The target is the STAS domain protein of Gordonia bronchialis, annotated as a sulfate transporter/antisigma-factor antagonist.

Target sequence: MTASKPYCLQRFSGEIDMRNTIDFAAVLDRILVEPHDRIVIDMTCVDFAGTSALTVLTQFCAAATESSTRVVVACGRAVARPIEACGLGPIETYDSVDAAIRAISTP

The starting design is a 70-residue helical minibinder: MSEELKKLIRNFKRFLEELLDSLGSEYSDEIRDKLYEFLDEHEENVENDDELDEFALKVAEKFNDFVKSR

Predicted structure:
Amino acid sequence: MTASKPYCLQRFSGEIDMRNTIDFAAVLDRILVEPHDRIVIDMTCVDFAGTSALTVLTQFCAAATESSTRVVVACGRAVARPIEACGLGPIETYDSVDAAIRAISTP
Amino acid sequence: MSEELKKLIRNFKRFLEELLDSLGSEYSDEIRDKLYEFLDEHEENVENDDELDEFALKVAEKFNDFVKSR
Repeated sequence: MTASKPYCLQRFSGEIDMRNTIDFAAVLDRILVEPHDRIVIDMTCVDFAGTSALTVLTQFCAAATESSTRVVVACGRAVARPIEACGLGPIETYDSVDAAIRAISTP
Repeated sequence: MSEELKKLIRNFKRFLEELLDSLGSEYSDEIRDKLYEFLDEHEENVENDDELDEFALKVAEKFNDFVKSR
């Protein structure tokens, strides 16, 4: 990692359910141990996220906020719909990676 | 109903099943039955993503109502 990089980008794809939520959480935990001011989580290629996965994501966003790290999530409706319907959060979501990057790059 | 929309509905039902499983089997069976009765009555009215979003909100409200009524 270089000191001049404006954000950390982490991509996920496919399905995140009880079979692999532990692996998903481990990746997110590794991101938090590094000194990042800004993180983009790209889930636009995730076509299913279960309850356990979204709980982990919510916890990750809360932990980042406690460390004064801004997290934005780029995702499609497969991830956004359960978040909105169940009132999960706060999670800052965008419908494309470009929109998420623009948001995290703006003061 | 399009095949893409059918897949989205199927995946939302899959999400609901995972949520129901977290409640424990005795508690979740009654709620599952009532929730699927509601789904069967209203799923056919969903014709696009916006209506699916509204449907998801209604289902989440019903889920909470059924849980609270126990």

The site on the target runs from acidic loop residues (Glu15, Asp17, Asp47), across a largely nonpolar patch (Phe48, Gly50, Thr51, Leu54, Pro82, Ala85, Cys86), to the basic Arg77 and Arg81. The binder faces it with helices 1 and 3. All structures and binding changes here are computed predictions, not observations.

## Round 1: E17N and D40E

Neither the binder's Glu17 (helix 1) nor its Asp40 (helix 2) keeps steady contact with the target. Introduced together, E17N and D40E are predicted to be about neutral for binding, and the starting design stays. The variant has no reliable pose, though a small effect fits positions outside the interface.

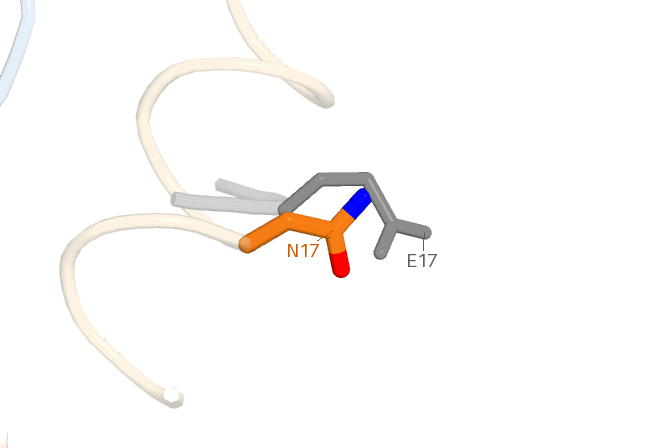
E17N, with no target residue near enough to draw; close-ups show old side chains in gray, new ones in orange and target residues in blue. These views use one predicted model apiece and draw its polar contacts as dashes; a bond that most other predictions lack is treated as absent in the text.

## Round 2: F15T and L52T

The binder's Phe15 (helix 1) rests against the target's Gly50, Thr51, Leu54, Pro82 and Cys86, and its Leu52 (helix 3) against Arg81. With F15T and L52T, the predicted hold on the target loosens, and both are dropped. The binder cannot be placed with confidence. Small, polar threonines probably cover these surfaces poorly, but either change could be responsible.

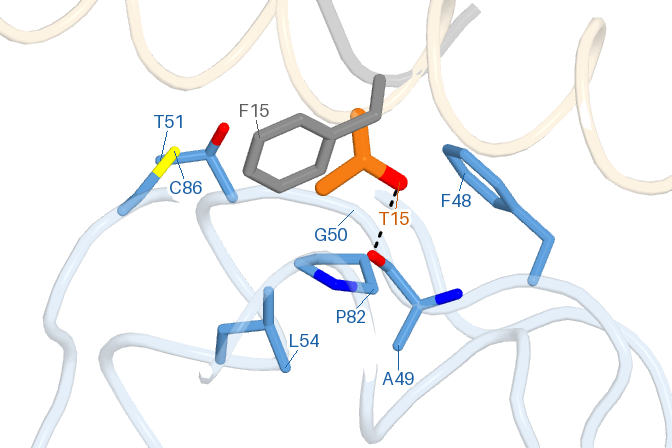
F15T beside the target's Phe48, Gly50, Thr51, Leu54, Pro82 and Cys86.

## Round 3: R14Y

The binder's Arg14 (helix 1) forms salt bridges with the target's Glu15 and Asp17 and lies against Phe48, near the like-charged Arg19. The R14Y variant shows reduced predicted binding and is set aside. Its pose is uncertain, but tyrosine lacks the positive charge that likely suits this acidic loop.

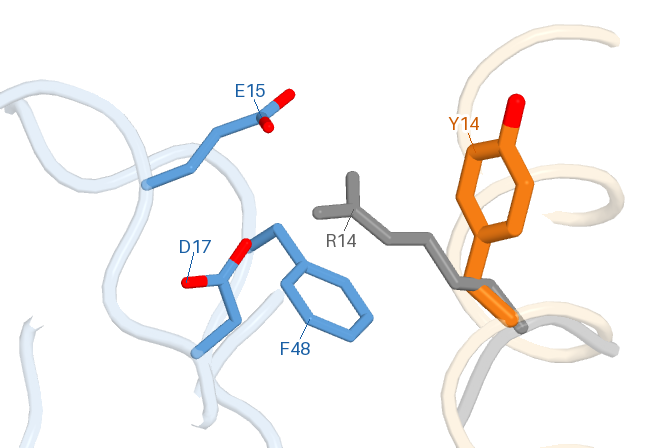
R14Y, overlaid on the earlier pose, with the target's Glu15, Asp17 and Phe48.

## Round 4: D49F and A56G

On binder helix 3, Asp49 pairs with the target's Arg81 and Ala56 nestles against it. D49F and A56G together are a predicted setback, and neither is kept. No dependable pose emerges. The lost charge pair could be the cause, as could glycine's tendency to destabilize a helix.

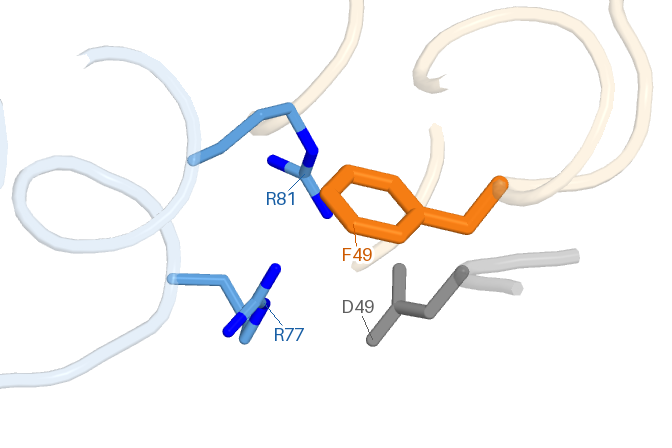
D49F, overlaid on the earlier pose, with the target's Arg77 and Arg81.

## Round 5: E18S and D49E

The binder's Glu18 (helix 1) lies against the target's Gly50 and hydrogen-bonds to the backbone of Thr51 and Ser52, while Asp49 pairs with Arg81. With E18S and D49E, the modelled hold tightens greatly, making this the best design so far.

Ser18 hydrogen-bonds to both the backbone and side chain of Thr51, whereas Glu49 only grazes Arg77 and Arg81. Elsewhere, the binder's Ala60 gains contact with Cys86, and its Asn11 stops leaning on Phe48. A short hydroxyl side chain may fit better beside Thr51 than a long acid, although neither change is tested alone.

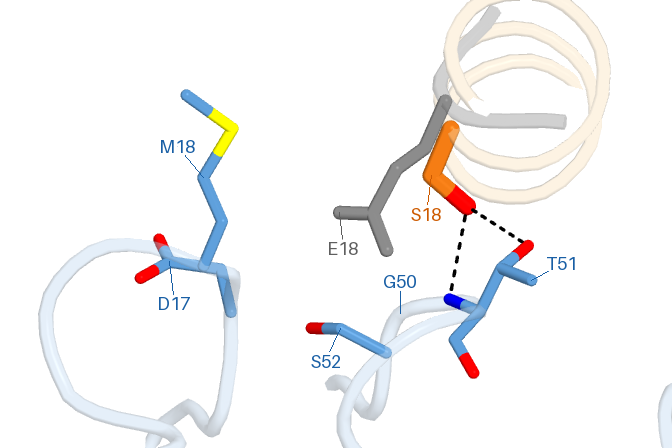
E18S with the target's Asp17, Met18, Gly50, Thr51 and Ser52.

## Round 6: E49R and D53L

On binder helix 3, Glu49 brushes the target's Arg77 and Arg81, and Asp53 forms salt bridges with them. The variant with E49R and D53L shows sharply reduced predicted binding and is discarded. The pose is unresolved. Removing acids and adding a positive charge opposite arginines plausibly turns attraction into repulsion.

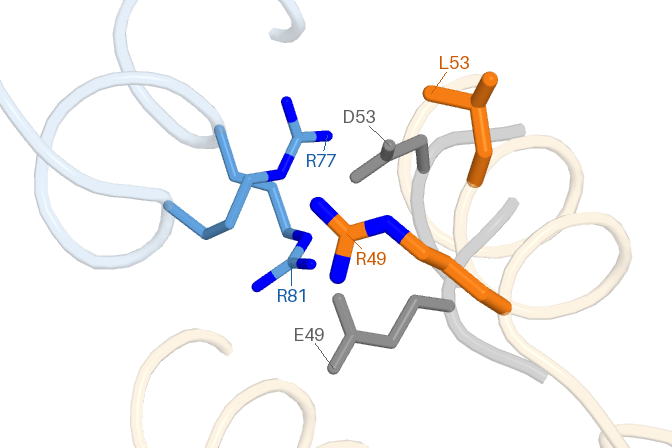
E49R and D53L, overlaid on the earlier pose, with the target's Arg77 and Arg81.

## Round 7: F12M and L52V

The binder's Phe12 (helix 1) and Leu52 both press against the target's Arg81. Together, F12M and L52V are a large predicted setback and are not kept. No trustworthy pose results. A flat ring and a longer aliphatic side chain may cradle the arginine better, but the two effects cannot be separated.

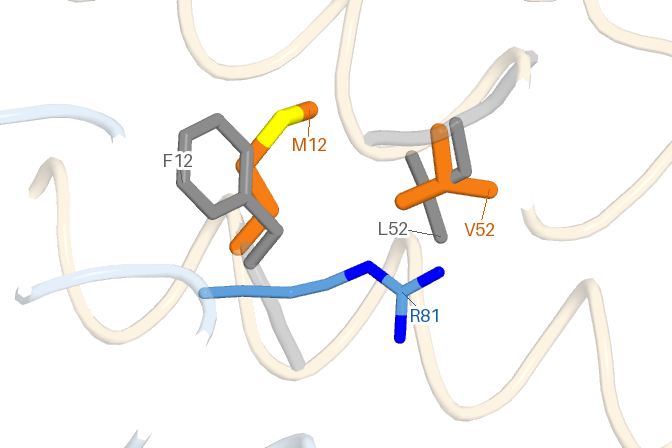
L52V and F12M around the target's Arg81.

## Round 8: F15L

The binder's Phe15 spans the target's nonpolar patch from Gly50 to Cys86. With F15L alone, the predicted hold loosens markedly, so phenylalanine stays. The variant's placement is uncertain. Because leucine is also hydrophobic, the ring's size and shape appear to matter, which fits round 2 as well.

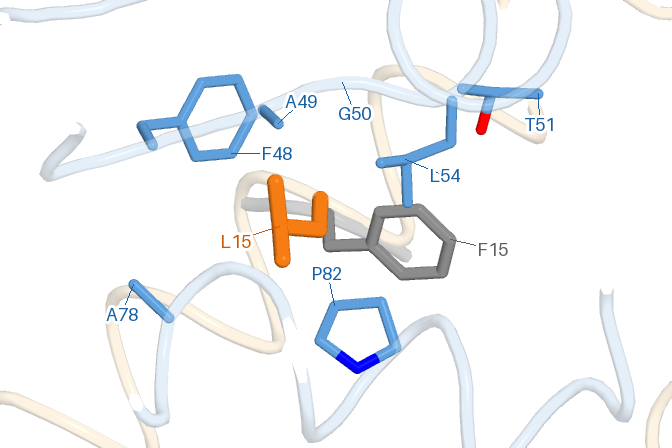
F15L, overlaid on the earlier pose, with the target's Phe48, Gly50, Thr51, Leu54 and Pro82.

## Round 9: F12R and R14A

The binder's Phe12 touches the target's Arg81, and its Arg14 bridges to Glu15 and Asp17. The variant with F12R and R14A shows much weaker predicted binding and is dropped. No pose is firmly established. Either change could hurt, since one brings positive charge toward Arg81 and the other withdraws it from the acidic loop.

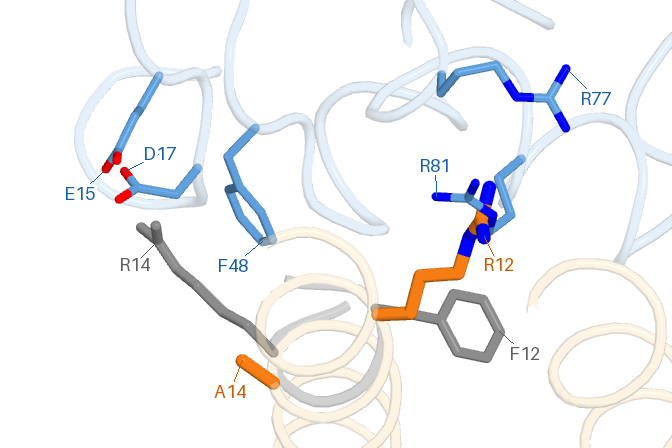
R14A and F12R, overlaid on the earlier pose, with the target's Glu15, Asp17, Phe48, Arg77 and Arg81.

## Round 10: N11Y

The binder's Asn11 (helix 1) hydrogen-bonds to the backbone of the target's Asp47. N11Y is a large setback for predicted binding, so asparagine remains. The pose is unreliable, but a bulky ring probably forfeits that bond and may crowd the loop.

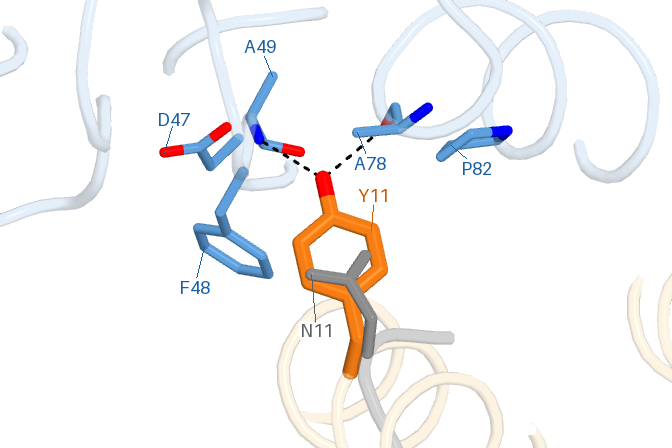
N11Y with the target's Asp47, Phe48, Ala49, Ala78 and Pro82.

## Round 11: R14N and L52G

The binder's Arg14 engages the target's Glu15, Asp17 and Phe48, while its Leu52 meets Arg81. With R14N and L52G, the computed hold loosens greatly, and both are rejected. The binder finds no convincing pose. Asparagine lacks arginine's reach and charge, and glycine offers nothing to pack, so both may contribute.

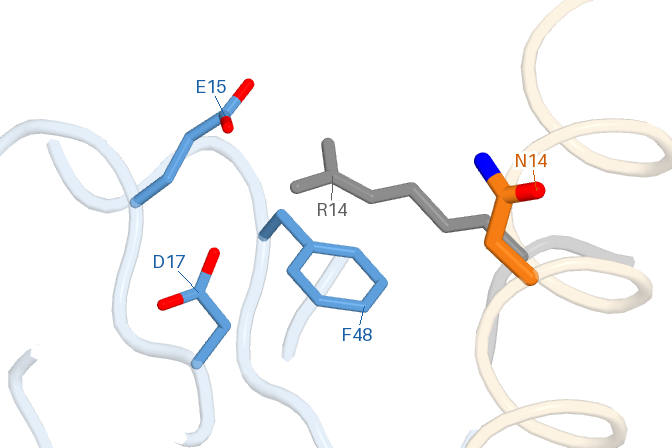
R14N, overlaid on the earlier pose, with the target's Glu15, Asp17 and Phe48.

## Round 12: A60I

The binder's Ala60 (helix 3) touches the target's Ala85 and Cys86. The A60I variant shows improved predicted binding and becomes the best design so far. Ile60 meets the same residues, and its larger side chain likely buries more of their nonpolar surface.

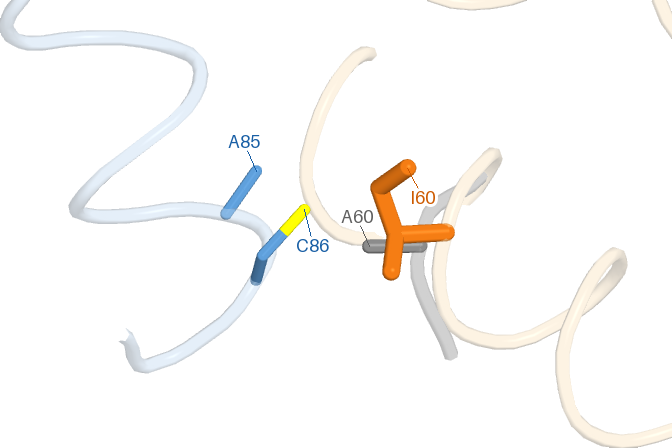
A60I with the target's Ala85 and Cys86.

## Round 13: E49D and I60V

The binder's Glu49 skims the target's Arg77 and Arg81, and its Ile60 covers Ala85 and Cys86. E49D and I60V together are predicted to be roughly neutral, and the round 12 design stays. Asp49 restores the salt bridge to Arg81, and Val60 keeps isoleucine's partners. Both swaps may be tolerated, or their effects may cancel.

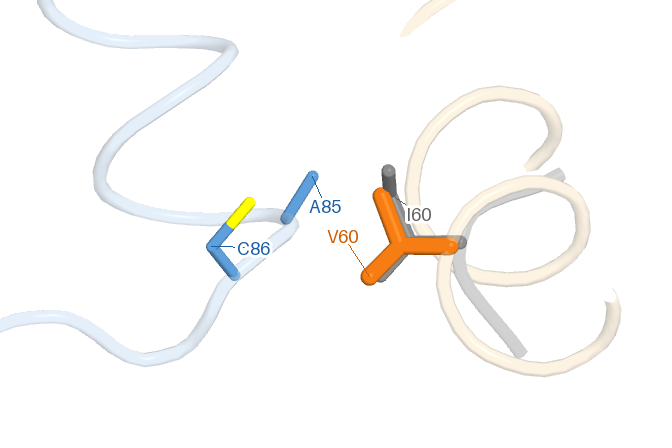
I60V with the target's Ala85 and Cys86.

## Round 14: L8S and L57I

The binder's Leu8 (helix 1) has no lasting target contact, and its Leu57 (helix 3) rests on the target's Ala85. With L8S and L57I, the predicted hold tightens, and both are carried forward.

Ser8 just reaches Arg81, and Ile57 contacts Glu84 as well as Ala85. The binder's Glu49 now lies against Arg77 and gains a salt bridge and a backbone hydrogen bond with Arg81. Helix 3 may be seated more closely, though neither change can be credited alone.

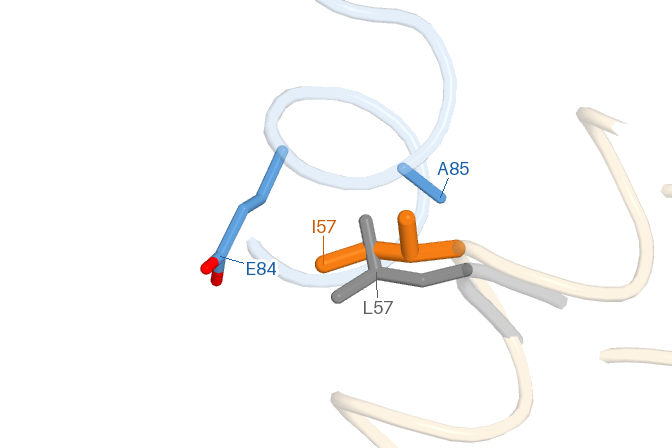
L57I with the target's Glu84 and Ala85.

## Round 15: E51D

The binder's Glu51 (helix 3) makes no persistent target contact. The E51D variant shows essentially unchanged predicted binding and is not adopted. Asp51 also stays clear of the target and keeps the charge, which probably explains the indifference.

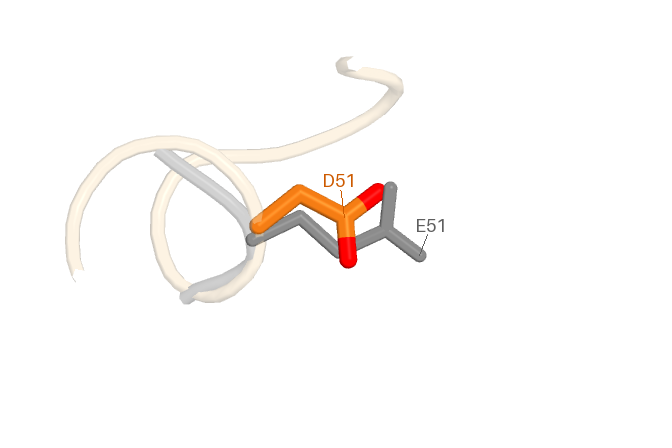
E51D, with no target residue near enough to draw.

## Round 16: L19N and I60P

The binder's Leu19 (helix 1) hydrogen-bonds through its backbone to the target's Thr51, and its Ile60 sits on Ala85 and Cys86. L19N and I60P together are a large predicted setback, and neither is kept.

Asn19 retains the backbone bond, but Pro60 scarcely reaches Ala85 and Cys86, and the binder's Ser18 loses contact with Gly50. New contacts, from the binder's Phe12 to Ala85 and Glu49 to Arg77, evidently do not compensate. Proline may distort helix 3, though losing leucine's nonpolar bulk could also matter.

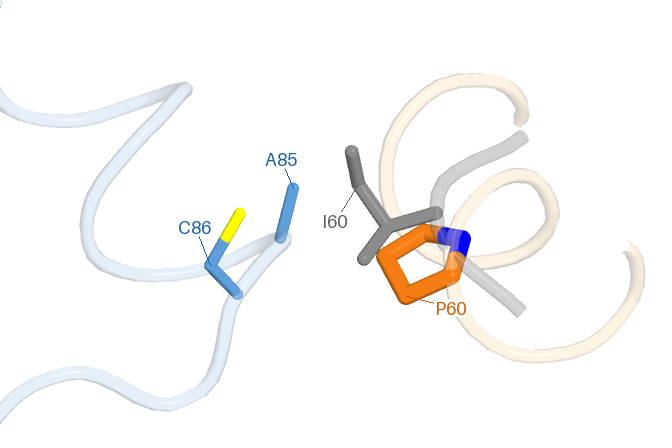
I60P with the target's Ala85 and Cys86.

## The resulting design

The overall best comes from round 14 and carries L8S, E18S, D49E, L57I and A60I. It is predicted to bind far better than the start, with a confidently modelled interface.

Final sequence: MSEELKKSIRNFKRFLESLLDSLGSEYSDEIRDKLYEFLDEHEENVENEDELDEFAIKVIEKFNDFVKSR

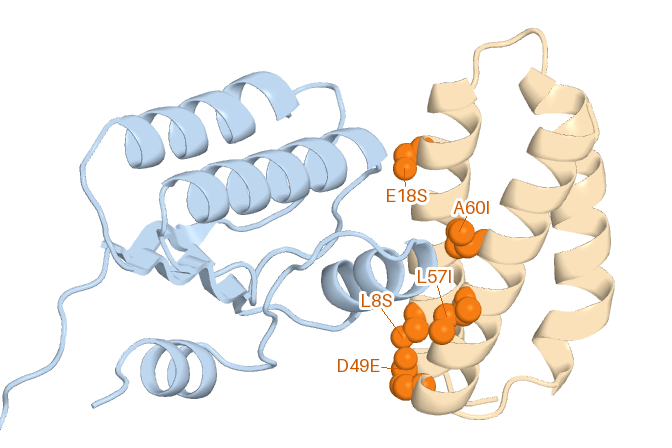
The final complex, with the target in pale blue, the binder in pale orange and side chains that differ from the start as orange spheres.

## What this target wants

On binder helix 1, the predictions favor Phe15 over the nonpolar patch, Arg14 against the target's Glu15 and Asp17, and Asn11 at the backbone of Asp47. Each is supported by a single change. A small hydroxyl at position 18, beside the target's Thr51, also looks favorable, though it is tested only in a pair.

On helix 3, they favor acids at 49 and 53 facing the target's Arg77 and Arg81, with the binder's Leu52, Ala56 and helix 1 Phe12 packed around Arg81. That evidence comes from paired changes. Branched hydrophobic side chains at 57 and 60 suit the surface around the target's Ala85, with the clearest support for Ile60.

The predictions argue against shrinking Phe15 or Leu52, removing the charge at 14 and placing a bulky ring at 11. They also disfavor designs with positive charge near the target's Arg81, or with glycine or proline in helix 3.